User: The target is a thioredoxin family protein from Brevibacillus.

Target sequence: MEELSRTSIANILDPASSGKAAVFIYTPLCGTCKLAARMLEIVEQMLPGLPLYQVNINAMPELAEKWQVTSVPGLYLVERGVIAEKHFALHSVDFLYQQLKSFF

Starting minibinder sequence: GPTQIDVIIEALRLAIKHLENKPRLTAADRRVLRRTKRLLRAVERYKREGRDNSEAALERQIQLVKPIVAFARRPGVDPNAADRGIDEIMAIVN

Here is the predicted structure of the unmutated complex.
Amino acid sequence: MEELSRTSIANILDPASSGKAAVFIYTPLCGTCKLAARMLEIVEQMLPGLPLYQVNINAMPELAEKWQVTSVPGLYLVERGVIAEKHFALHSVDFLYQQLKSFF
Amino acid sequence: GPTQIDVIIEALRLAIKHLENKPRLTAADRRVLRRTKRLLRAVERYKREGRDNSEAALERQIQLVKPIVAFARRPGVDPNAADRGIDEIMAIVN
């Protein structure tokens, strides 16, 4: 997964943007985050080219505030700067594949 | 909840499903499909045996399963990368 840059964040948050994005929120030294990241790595092989990003939320406190992030891991599905879906129970590759395939 | 070995098993099952559902299988598709089914059985046995599944070894297996999934899901992907992934995981779990 591509690490979310500040340029990409500005575009993702812009309501004038027509795009969709998926943002995986993690912290370092989080075991459940590591497992979820492995699942999403497999999903990327099934759905290459999706705008799927990861972000260490400790390095992006402005995003944590804006999105009211209180837990990790989390998968946020965003359209035109608006959170359309939040997923915290990242239970399986198949679940994540279906959610991402359906949203995009 | 799920573990890393479960991620590997699920990935192999999804790869098999996608290959089986192809309307037209090439020779490479049939070979990779057969070999991936053997690999899945070996990994399932490895899990049941409760062998030492260090985090580093399981992370390695995740990286090796990626080209198998890529080949199964996407047209035009080189089967040699899938073959290498199968060989290396098989060596780990046997």

Model: All structures and outcomes here are computed predictions of how the two chains meet, with nothing measured.

User: The first trial is V7→L/E59→L. Binder V7 rests against target M39, and E59 forms salt bridges with target K34 and R38. What happens?

Model: The pair is predicted to be very damaging, and the model finds no reliable placement for the binder. Crowding at position 7 or lost charge pairing at 59 could be responsible. The starting design remains the template.

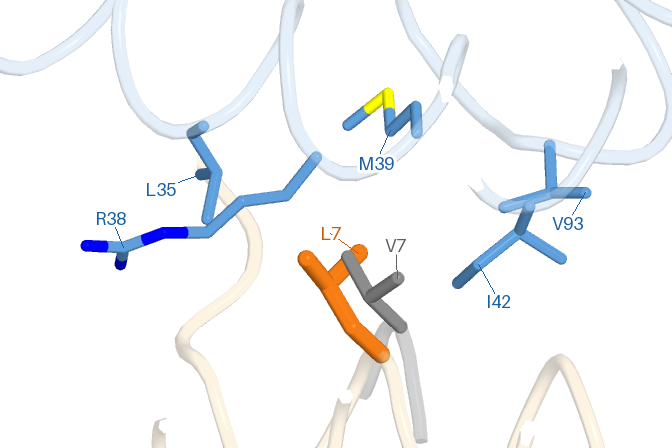
V7→L near target L35, M39 and I42, with the old side chain gray, the new one orange and target residues blue. Throughout, dashed lines are the polar contacts of just the one model drawn; the text counts only contacts that most of the models share.

User: What about L14→Q/R74→E? Binder L14 touches target M46 and V93, and R74 lies against target P48.

Model: These swaps are expected to hurt badly. Q14 keeps M46 and hydrogen-bonds to target D94 but leaves V93, while E74 still meets P48. Losing hydrophobic contact may be costly, though neither swap is tested alone.

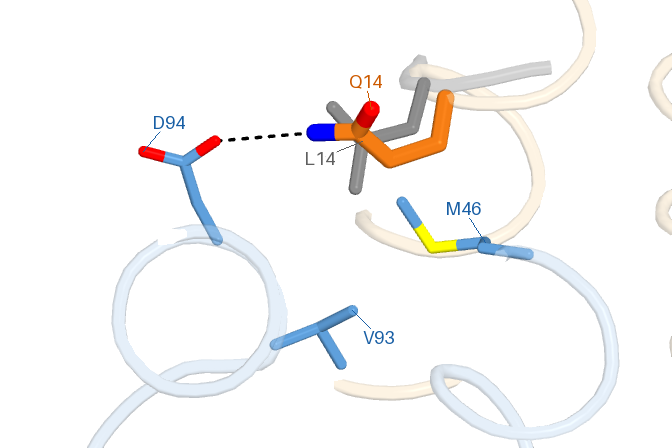
L14→Q beside target M46, V93 and D94.

User: Binder E10 sits against target S92 and V93 and hydrogen-bonds to the backbone of V93 and D94. How does E10→H fare?

Model: The prediction is heavy damage, with no dependable bound arrangement. A carboxylate suits exposed backbone NH groups, and histidine probably cannot reproduce that fit.

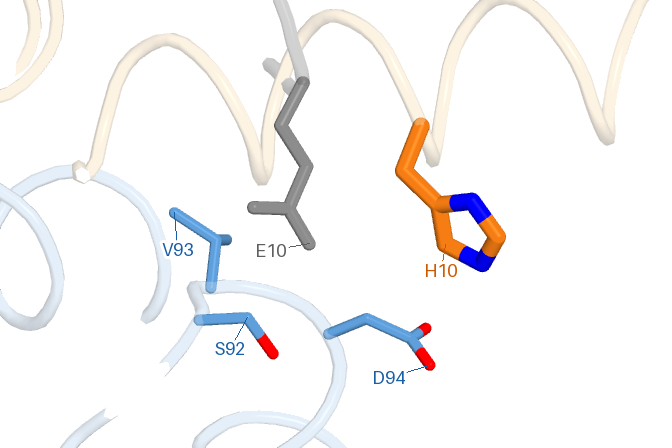
E10→H laid onto the template's pose, near target S92, V93 and D94.

User: And P2→K, in the binder's opening loop, where proline touches target L35 and M39?

Model: This is expected to help, and K2 joins the template. The lysine contacts L35 and hydrogen-bonds to the backbone of target H91. The gain may come from that bond or simply from freeing the loop of a rigid proline.

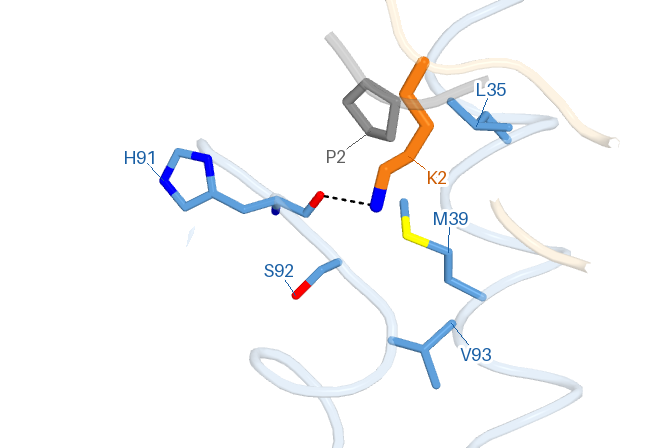
P2→K near target L35, M39 and H91.

User: Binder K66 lies along target E41 and Q45, with a salt bridge to E41. What does K66→S do?

Model: It is predicted to be severely damaging. Serine retains only Q45, so the long, positive side chain that reaches E41 appears important.

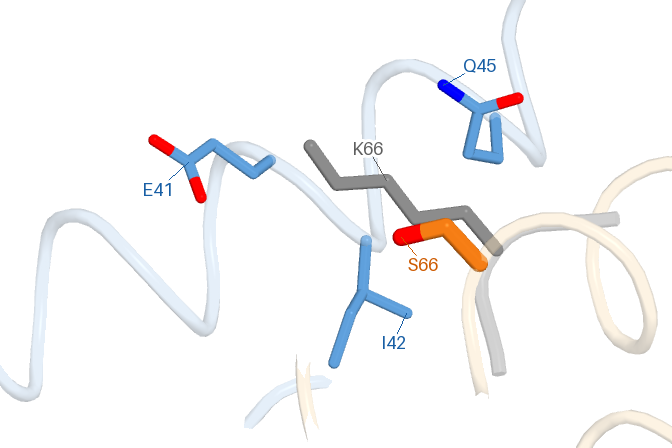
K66→S beside target E41, I42 and Q45.

User: How about A70→T? That binder alanine only grazes target Q45.

Model: The swap is expected to hurt greatly, leaving the binder's placement uncertain. So faint an original contact does not explain this, although a branched threonine might disturb the binder's third helix.

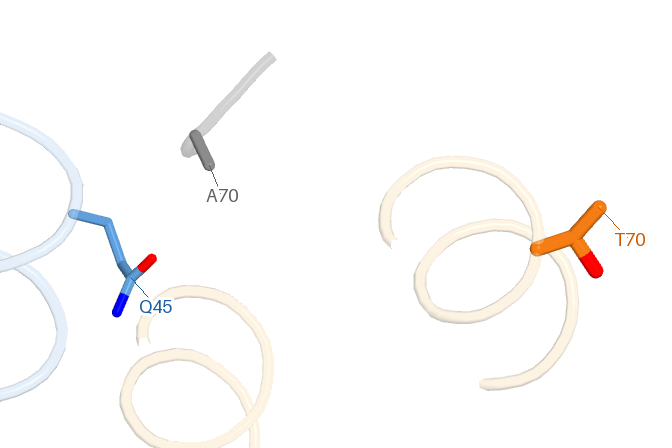
A70→T laid onto the template's pose, next to target Q45.

User: Next is A11→E/V69→F. Binder A11 faces target I42, and V69 nestles against I42, Q45 and M46.

Model: Together they are predicted to be highly damaging, and no credible complex emerges. Both add bulk around I42, and glutamate brings a charge to a hydrophobic surface. Either could be the cause.

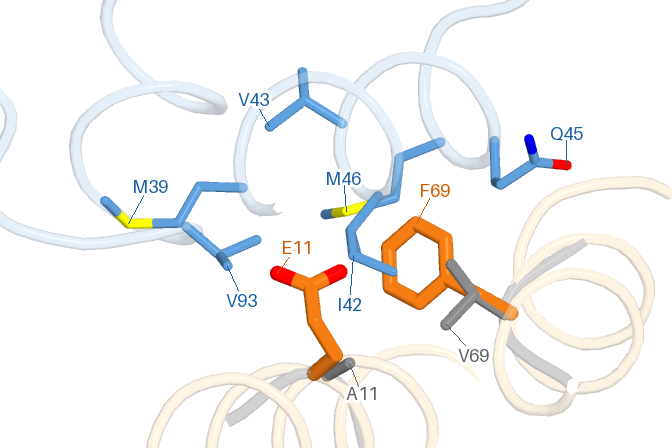
A11→E/V69→F laid onto the template's pose, around target I42, Q45 and M46.

User: What of R74→Q, at the binder loop position that touches target P48?

Model: Glutamine is predicted to be advantageous, so the template now carries K2 and Q74. It keeps P48 and adds a hydrogen bond to the backbone of target Q45, while binder V69 loses touch with M46. The amide probably helps by donating to a backbone carbonyl, which the glutamate tried earlier cannot do.

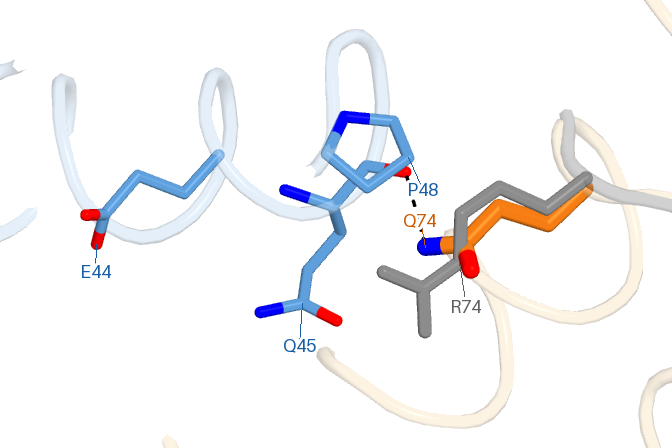
R74→Q near target Q45 and P48.

User: Consider E55→D/A70→L. Binder E55 forms a salt bridge with target K34, and A70 brushes target Q45.

Model: A large setback: the combination is expected to hurt. D55 hardly reaches K34, and L70 still only skims Q45. Binder H18 picks up target M46, but Q74 loses its backbone hydrogen bond. The shorter acid, the bulkier residue at 70, or both may be to blame.

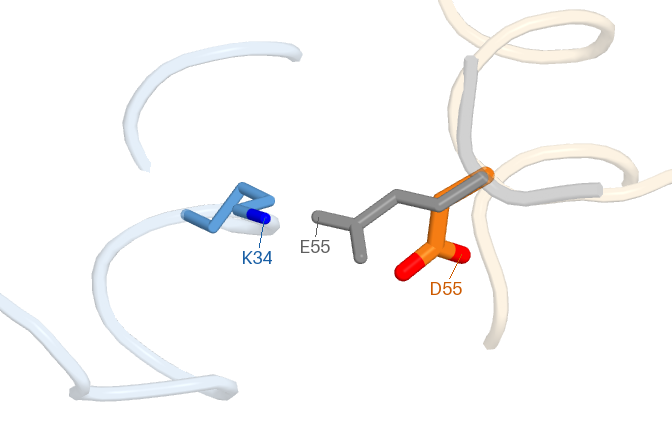
E55→D beside target K34.

User: What if A11→W is made alone, where the binder's alanine meets target I42?

Model: Tryptophan is predicted to be very damaging, and the model cannot settle on a binding mode. Since the variant with glutamate here also fares poorly, there is probably room for only a small side chain.

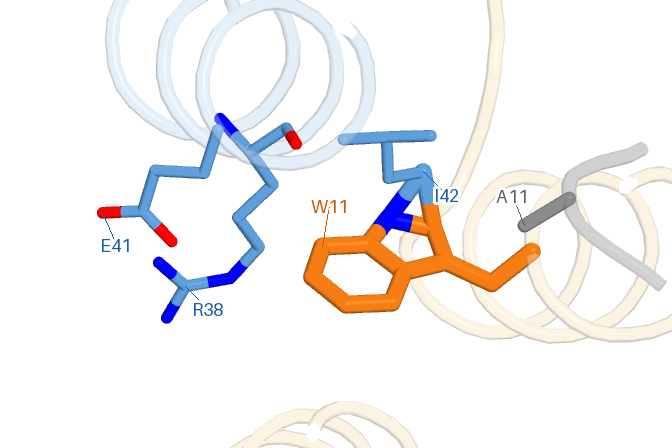
A11→W near target R38, E41 and I42.

User: In the template, binder K2 touches target L35 and M39 and hydrogen-bonds to the H91 backbone. What about K2→E?

Model: The charge reversal is predicted to be tolerated, with no real change, and K2 stays. E2 makes only glancing contact with L35 and H91, suggesting that neither the positive charge nor the hydrogen bond is essential.

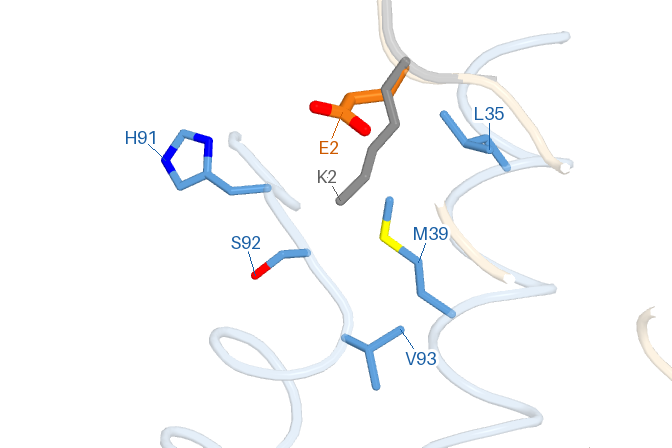
K2→E near target L35, M39 and H91.

User: And E10→L, replacing the binder glutamate that bonds to the backbone of target V93 and D94?

Model: Leucine is expected to hurt severely, and no trustworthy complex forms in the model. Its side chain cannot hydrogen-bond. Taken with the histidine result, this points to a specific need for the carboxylate.

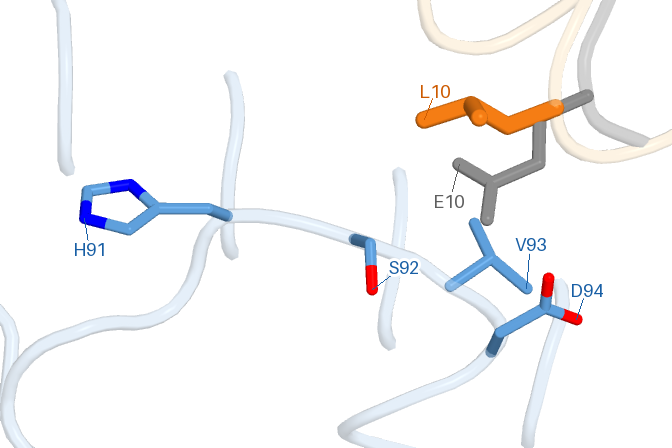
E10→L beside target S92, V93 and D94.

User: Binder E59 now lies against target R38 and forms a salt bridge with it. How does E59→Q do?

Model: It is expected to make little difference, so the template keeps E59. Glutamine stays against R38 and hydrogen-bonds to it, so a neutral polar partner seems sufficient.

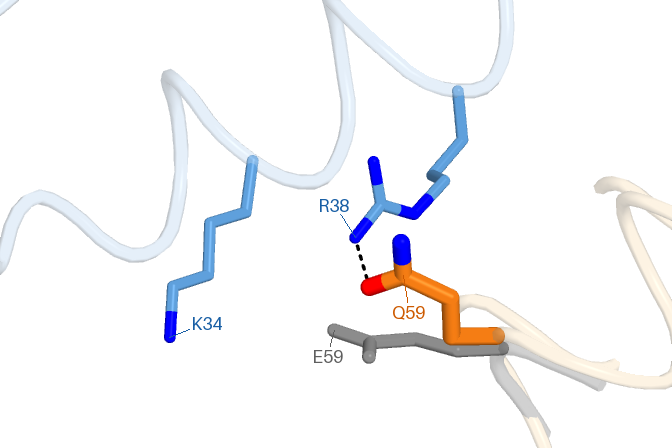
E59→Q near target K34 and R38.

User: What about E59→D, shortening that same partner of target R38?

Model: Aspartate is predicted to be tolerated, leaving the outcome and the template unchanged. It forms salt bridges with both K34 and R38. Polarity may matter more here than length or charge, though leucine appears only alongside another swap.

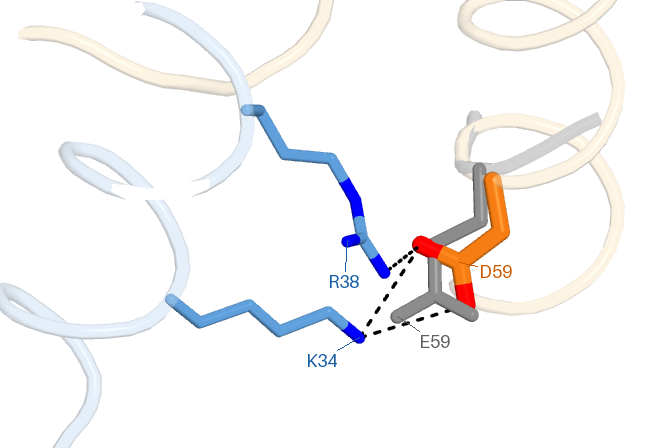
E59→D near target K34 and R38.

User: Then Q4→T/R73→Y? Binder Q4 lightly brushes target K34, L35 and R38. R73 contacts target M46 and Y97 and hydrogen-bonds to Y97.

Model: The pair is expected to help, and both enter the template. T4 sits against R38 and hydrogen-bonds to it, while Y73 meets M46 and Y97 without the old hydrogen bond. Elsewhere on the binder, E55 gains a salt bridge with R38, L14 leaves M46, and E59 lies less snugly against R38. An aromatic ring plausibly suits methionine and tyrosine neighbors, but the benefit cannot be assigned to either swap.

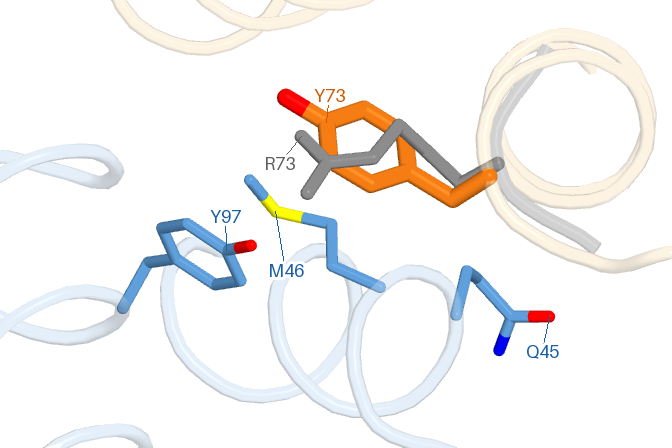
R73→Y beside target Q45, M46 and Y97.

User: How does K2→Q fare, given the binder lysine's contacts with target L35, M39 and the H91 backbone?

Model: The swap is predicted to be neutral, and K2 is retained. Q2 merely grazes L35. With lysine, glutamate and glutamine performing alike, the earlier gain probably comes from removing proline.

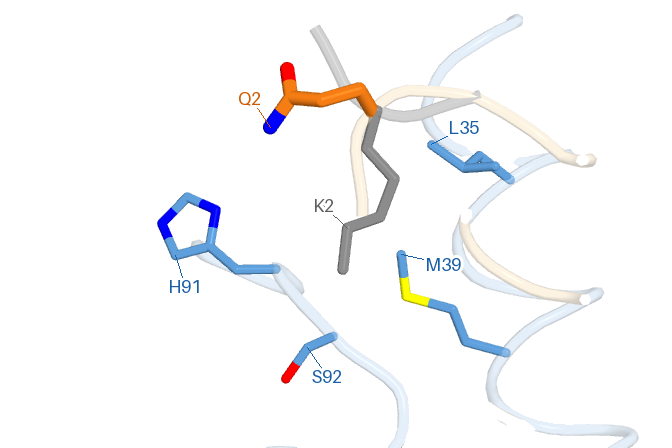
K2→Q near target L35, M39 and H91.

User: Which design is best overall, and what does this target want?

Model: The best carries P2→K/Q4→T/R73→Y/R74→Q. It is predicted to be far better than the start, with a confidently modelled interface.

Final sequence: GKTTIDVIIEALRLAIKHLENKPRLTAADRRVLRRTKRLLRAVERYKREGRDNSEAALERQIQLVKPIVAFAYQPGVDPNAADRGIDEIMAIVN

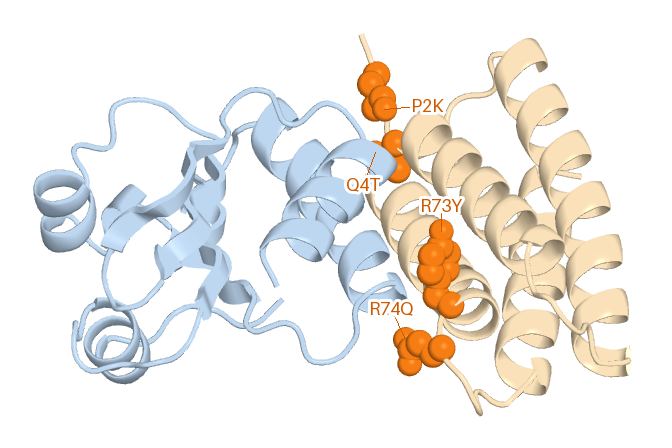
The final complex, with the target pale blue, the binder pale orange and side chains that differ from the start as orange spheres.

The predictions favor a hydrophobic center, with binder V7, A11, L14 and V69 covering target L35, M39, I42, M46 and V93. Position 11 should stay small. The other three are changed only in pairs, so their individual needs are less certain.

Around that center, the clearest preferences are glutamate at binder position 10 for the backbone of target V93 and D94, and lysine at 66 for target E41. Target K34 and R38 suit acidic or polar partners: E55, and glutamate, aspartate or glutamine at 59. The predictions also favor Q74 for the Q45 backbone and, as a pair, T4 by R38 and Y73 against M46 and Y97. Position 2 accepts flexible polar residues of either charge or none.

The changes to avoid, by these predictions, are replacing E10, shortening K66, enlarging A11 or A70, and restoring proline at position 2.